Nanobody substitutions against a Vibrio chalcone isomerase domain-containing protein

Target sequence (possibly one domain of the protein): MSWFVFDIYDSKLVTPNGEFEVNADVTPHPLALEIRYLRDISREDLLSATEEQWQKMGITAKKPWRDSLELIFPNIKKGDKLTYITDGEKGRLLFIRHDSDKAEVAGDVADQELNDAFLAIWLSPKTQYPSLRAKLIGWNQ

Starting nanobody (VHH): QVQLVESGGGLVQPGRSLRLSCAASGYTDGILLMAWYRQAPGKQRELVASIFDDWIPDYADSVKGRFTISRDNGKNTVYLQMNSLKPEDTAVYYCNVDSTDYWGQGTQVTVSS

Modelled complex:
């Protein structure tokens, strides 16, 4: 499982002081999650992968969540970056094309439940990728 | 290759203002987080303010309401507007990007009568 994730993208977590506070909240402070994709991935596949992860984690997706992400998710080319920035309540997705140094705002996530559910894929203790989570939060080198 | 250049420090009286700048160069990827730290003599370096992109500022309690962080992403430059300066704000101020261990020379701020 975690080997498959390494084949699809590289990821980096940035926090204000370089540390992640472990508690019951997946967003205990502001943070940014940067994902650099190693393969082409369609908007449809990003949506499907997100919903699949929620299902595996026992997160019941709300109907408006898919509609919100469908407006936000781009089609990905190899080398593209998605960066999700949150203050713990709301989020913003930035998109950086592999052949550009300019970030575009792909969209905002105003719903705190969606913000938490999206980041839970990487940051929840119930993640399907516990080795990736450990690297992101600084428990491994 | 990678450089952080802080400027705008000086000697000022209590209650006055200063504006710090830090230009970041040599970065090939976008910078997610820009931050200001400070270090007073005999103390550990402490986070003063940070900002993700140009959207989410965050501040230490000791400077809330007096300091404002901002950045110009087109220039990879972060600013710190410091109002109502107190003697306790005396320190060398450093900028930082993406919470790395790389540090520039800093800029001295001295608040004294």
């Amino acid at each position: 499982m975690s080997w498959f994730v390494f084949d699809i993208y590289d990821s980096k977590l940035v926090t204000p002081n370089g540390e992640f506070e472990v508690n019951a909240d997946v967003t205990p402070h502001p943070l940014a999650l940067e994902i650099r994709y190693l393969r082409d991935i369609s908007r449809e596949d990003l949506l499907s992968a997100t919903e699949e992860q929620w299902q595996k984690m026992g997160i019941t997706a709300k109907k408006p969540w898919r509609d919100s992400l469908e407006l936000i998710f781009p089609n990905i080319k190899k080398g593209d970056k998605l960066t999700y920035i949150t203050d713990g309540e709301k989020g913003r997705l930035l998109f950086i094309r592999h052949d550009s140094d300019k970030a575009e705002v792909a969209g905002d996530v105003a719903d705190q439940e969606l913000n938490d559910a999206f980041l839970a894929i990487w940051l929840s203790p119930k993640t399907q990728y516990p080795s990736l989570r450990a690297k992101l939060i600084g428990w491994n080198q | 290759q990678v450089q952080l250049v802080e400027s705008g420090g000086g000697l000022v009286q209590p209650g006055r203002s200063l504006r710090l700048s830090c230009a970041a160069s040599g970065y090939t990827d976008g910078i997610l987080l820009m931050a200001w730290y400070r270090q007073a003599p005999g103390k550990q370096r402490e986070l003063v303010a940070s900002i993700f992109d140009d959207w989410i500022p965050d501040y230490a309690d000791s400077v809330k309401g007096r300091f404002t962080i901002s950045r110009d992403n087109g220039k990879n430059t972060v600013y710190l507007q410091m109002n109502s300066l107190k003697p306790e704000d005396t320190a060398v101020y450093y900028c930082n990007v993406d919470s790395t261990d790389y540090w520039g020379q800093g800029t001295q701020v001295t608040v004294s009568s």

The site on this Vibrio protein combined strand residues, including K12, V14, A32, E34, I85 and L94, with loop residues, including T15 through G18, P30 and D87. Numbering runs sequentially along each chain, without an antibody scheme. All structures and binding effects here were computed, and none was measured. Each step made substitutions in the nanobody and was compared with the baseline, the best design up to that point.

Step 1 combined D29→W, D53→F and W55→E, and computed binding dropped sharply. In the baseline, D29 in CDR1 formed a salt bridge with target K81, while in CDR2 D53 touched target L94 and W55 lay against target I85, K90, G91 and R92. The variant had no reliable pose. Losing an ion pair and a broad aromatic surface could both have mattered.

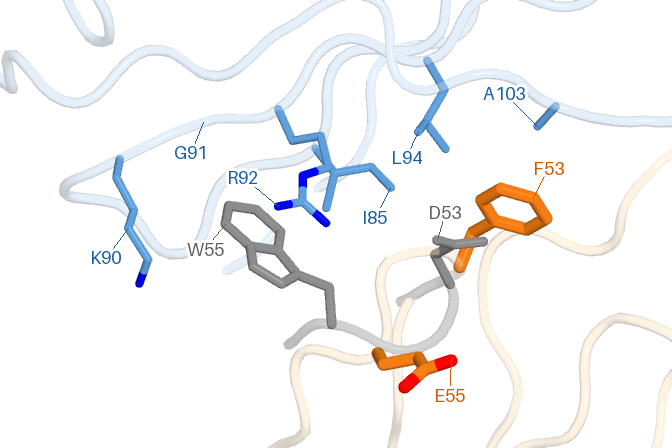
W55→E and D53→F laid onto the earlier pose near target I85, R92 and L94, with old side chains gray, new ones orange and target residues blue. These views use one predicted model apiece and draw its polar contacts as dashes; the discussion ignores those that don't recur across predictions.

Step 2, D98→N in CDR3, was predicted to be harmless. The aspartate had paired with target K12, whereas the neutral amide held no steady contact. That salt bridge apparently contributed little here. The baseline kept D98.

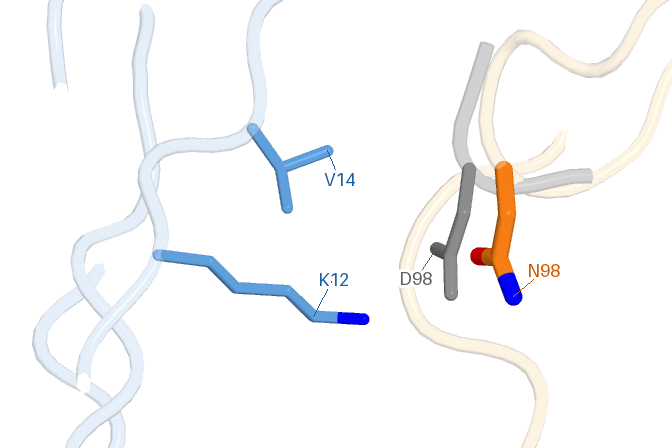
D98→N beside target K12 and V14.

Step 3 paired L33→F in CDR1 with W55→T, for a large predicted loss. L33 had rested on target V14 and P16, and W55 had covered target I85 and K90 through R92. With no dependable pose, added bulk at one position could not be distinguished from lost surface at the other.

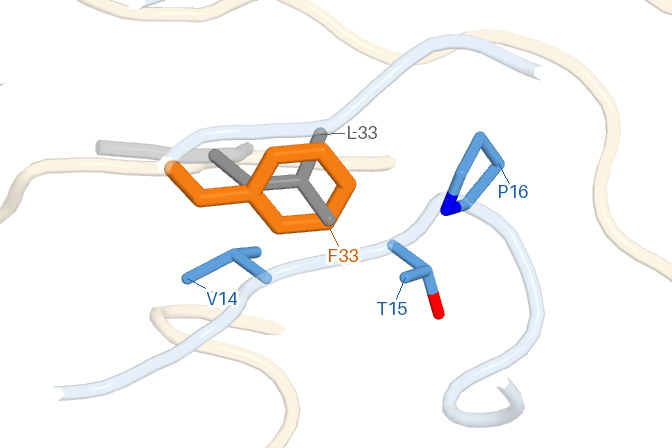
L33→F beside target V14, T15 and P16.

Step 4 introduced D29→F, L32→S and S99→L, and the predicted effect was strongly negative. These removed the charge facing target K81, the CDR1 leucine against target V14, E34 and T83, and the hydroxyl of a CDR3 serine that hydrogen-bonded to the target's T15 backbone. The complex could not be modelled confidently, and any of the three might have been responsible.

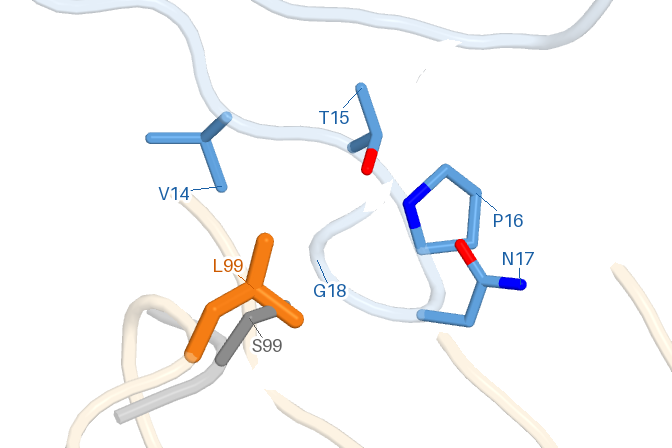
S99→L laid onto the earlier pose along target V14 through G18.

In step 5, F52→P, I56→V and D98→I sent computed binding far down. In CDR2, F52 had spanned target V14 through P16, P30 through A32 and I85, and I56 had met target P30 and I85 through D87. D98 had paired with target K12. No trustworthy pose emerged. Proline may have distorted CDR2, but it was not tested alone.

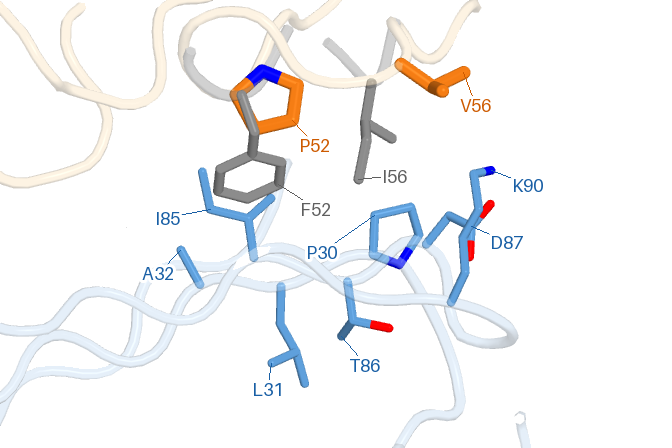
F52→P and I56→V laid onto the earlier pose near target P30, A32, I85 and D87.

Step 6 made two CDR2 substitutions, F52→I and D58→T, and gave a predicted gain. Isoleucine kept only target P30, L31 and I85 from the ring's broad footprint. Threonine settled against target P16, where aspartate had made no steady contact. Nanobody D53 also reached target I85, while W55 left target K90. Threonine's methyl group plausibly suited a proline ring better than a carboxylate did, though neither substitution was isolated. Both entered the baseline.

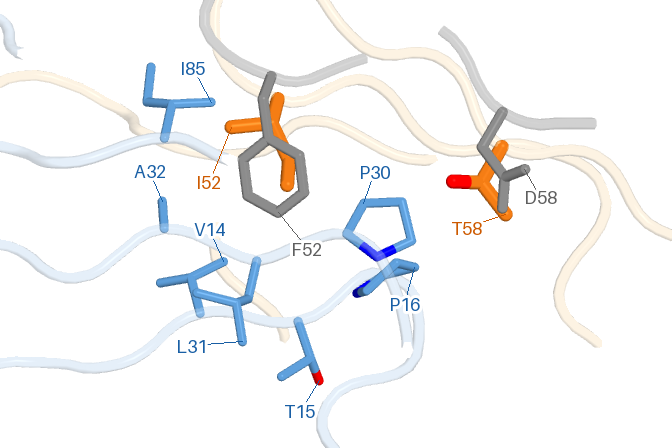
F52→I and D58→T near target P16, P30, L31 and I85.

With S99→N in step 7, computed binding went up. Serine, which in this baseline bonded to the target's G18 backbone, gave way to an asparagine that bonded to the T15 backbone and touched V14 and G18. Nanobody Y37 and S50 gained hydrogen bonds to the backbone of target N17 and P16, respectively, although L33 lost target P16. The amide seemed to seat this loop more favorably against the nanobody. N99 was carried forward.

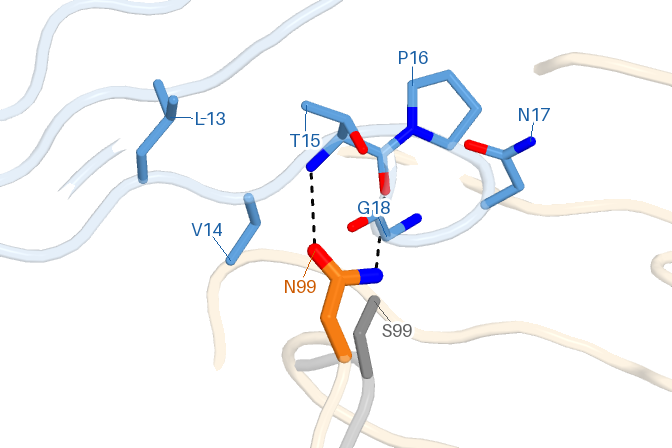
S99→N along target L13 through G18.

Step 8, L32→I with I52→F, left computed binding about level. Nanobody position 32 gave up target K12 and V14, kept E34 and gained T83. Phenylalanine recovered its wide footprint, and L33, D53 and W55 made small contact gains, but the Y37 and S50 hydrogen bonds disappeared. Extra packing may have been offset by lost polar contacts. The baseline was unchanged.

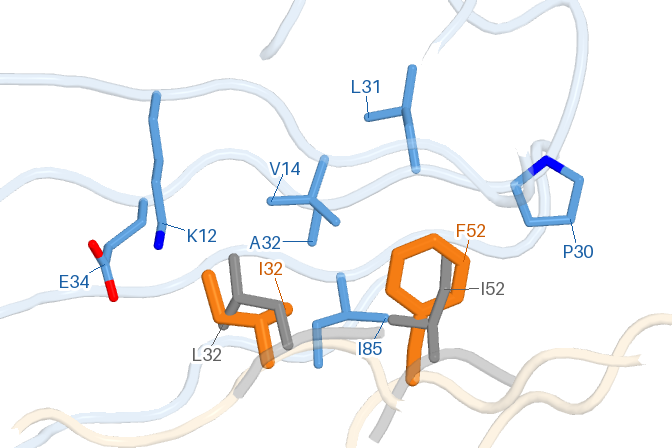
I52→F and L32→I near target V14, P30, A32, E34 and I85.

Step 9, D98→F, was predicted to be very harmful. Aspartate had paired with target K12 and touched V14, while the ring lay on V14 and G18. Despite added packing by W55, the Y37 and S50 bonds to the target loop were lost. Since asparagine had been tolerated earlier without the salt bridge, hydrophobic bulk disturbing the fit was a likelier cause than lost charge.

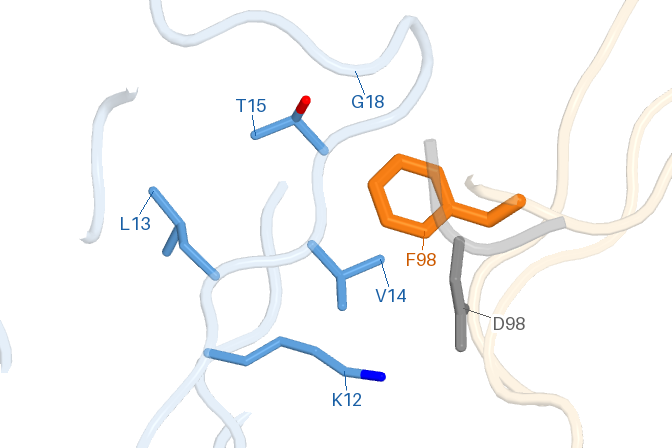
D98→F near target K12, V14 and G18.

Step 10 brought together L32→I, D53→Q and I56→L, and the predicted effect was positive. I32 kept target V14 and E34 and exchanged K12 for T83. Q53, longer and uncharged, added target L94 to the contact with I85. L56 retained only target D87, losing P30, I85 and T86, while nanobody I52 gained target A32. The nanobody may have fitted the strands better, but no single substitution could be credited. All three joined the baseline.

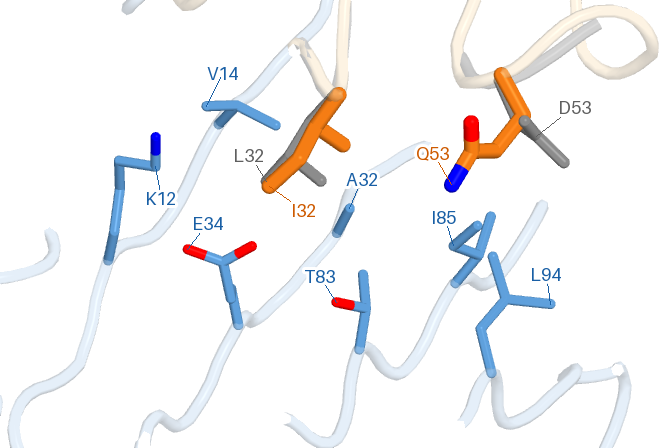
L32→I and D53→Q near target V14, E34, T83, I85 and L94.

Step 11, G30→I in CDR1, had a neutral predicted effect. Glycine had only grazed target K81, whereas isoleucine reached target I96, D101, K102 and A103. This largely charged patch at the edge of the site perhaps offered little to a hydrophobic side chain. G30 stayed.

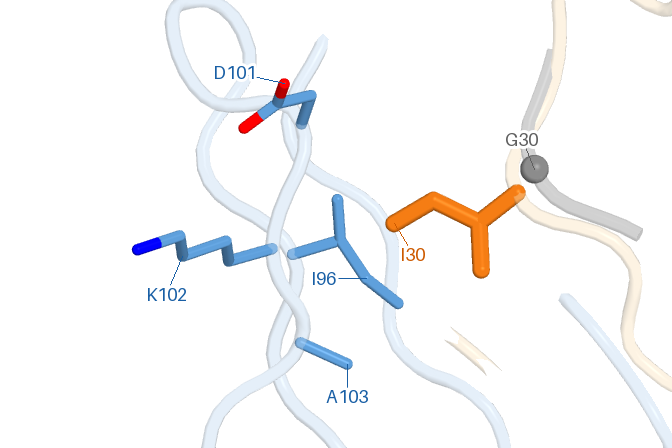
G30→I beside target I96, D101, K102 and A103.

Step 12 tested L33→F alone and produced a large predicted loss. Leucine had sat against target V14, and the variant could not be placed reliably. The space probably could not accept a rigid ring, which would also fit step 3.

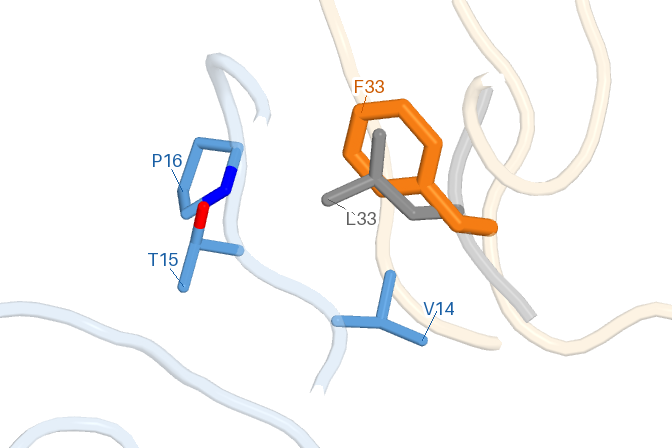
L33→F near target V14, T15 and P16.

In step 13, G30→K with S50→Y lowered computed binding steeply. G30 had lain close to target K81, and S50 in CDR2 against target P16. There was no credible pose to inspect. Tyrosine may have crowded the proline, or lysine may have been repelled by K81.

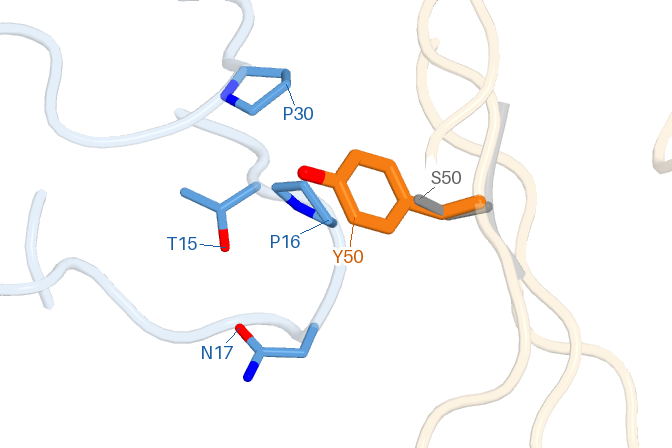
S50→Y laid onto the earlier pose near target T15, P16, N17 and P30.

Step 14, N99→Q, was predicted to be harmful. Glutamine kept the same contacts with target V14, G18 and the T15 backbone, but nanobody Y37 lost its bond to target N17, L47 lost target P16, and I32 lost target T83. The extra methylene may have preserved the local bond at the cost of shifting the surrounding interface. N99 remained.

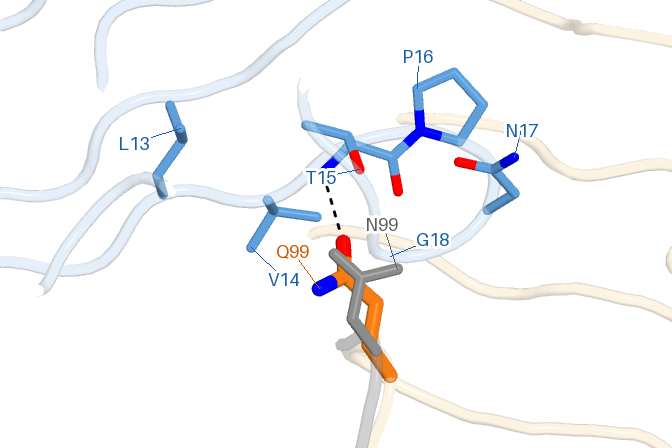
N99→Q along target L13 through G18.

Step 15, Q53→D, made little predicted difference. Glutamine had packed against target I85 and L94, which aspartate hardly reached. This suggested that the gain in step 10 owed more to positions 32 or 56. The baseline kept Q53.

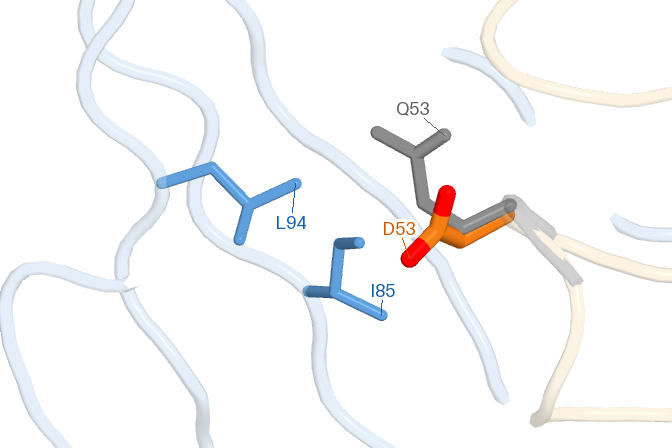
Q53→D beside target I85 and L94.

Step 16 reverted three positions with I32→L, L56→I and N99→S, giving a large predicted loss. L32 traded target T83 for K12, I56 regained target P30, I85 and T86, and S99 bonded to the target's T15 and G18 backbone but lost the packing on V14 and G18. Nanobody L33 regained target P16, while the Y37 bond to target N17 and the I52 contact with target A32 vanished. The result agreed with steps 7 and 10 without separating the three positions.

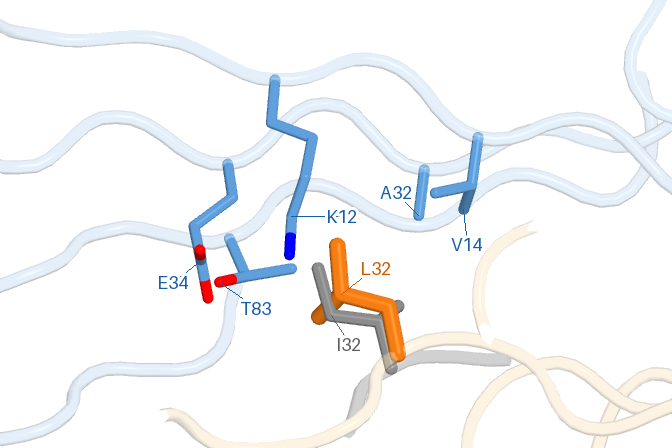
I32→L near target K12, V14, E34 and T83.

The best design overall came from step 10: QVQLVESGGGLVQPGRSLRLSCAASGYTDGIILMAWYRQAPGKQRELVASIIQDWLPTYADSVKGRFTISRDNGKNTVYLQMNSLKPEDTAVYYCNVDNTDYWGQGTQVTVSS

It carried L32→I, F52→I, D53→Q, I56→L, D58→T and S99→N. Its modelled interface was confident, and its predicted binding was far better than at the start.

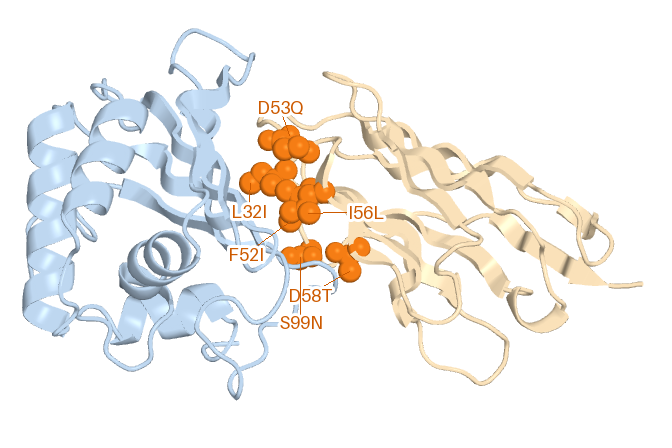
The final complex, with the target pale blue, the nanobody pale orange and the side chains that differ from the start as orange spheres.

The predictions favored a close fit around target V14 through G18. The clearest preference was for asparagine at nanobody position 99, over serine or glutamine, accompanied by a hydrogen bond from framework Y37 to the target's N17 backbone. Leucine at 33 and a small polar residue at 98 suited target V14 and K12, while L47, S50 and T58 surrounded target P16. On the rest of the site, the favored design used aliphatic I32, I52 and L56, though their support came from combined substitutions. It also kept W55 against target I85 and R92, and D29 opposite target K81, neither of which was changed alone. Position 53 accepted aspartate or glutamine, and position 30 glycine or isoleucine. The predictions argued against phenylalanine at 33 or 98, against lengthening the amide at 99, and against assuming that more contacts make a better design.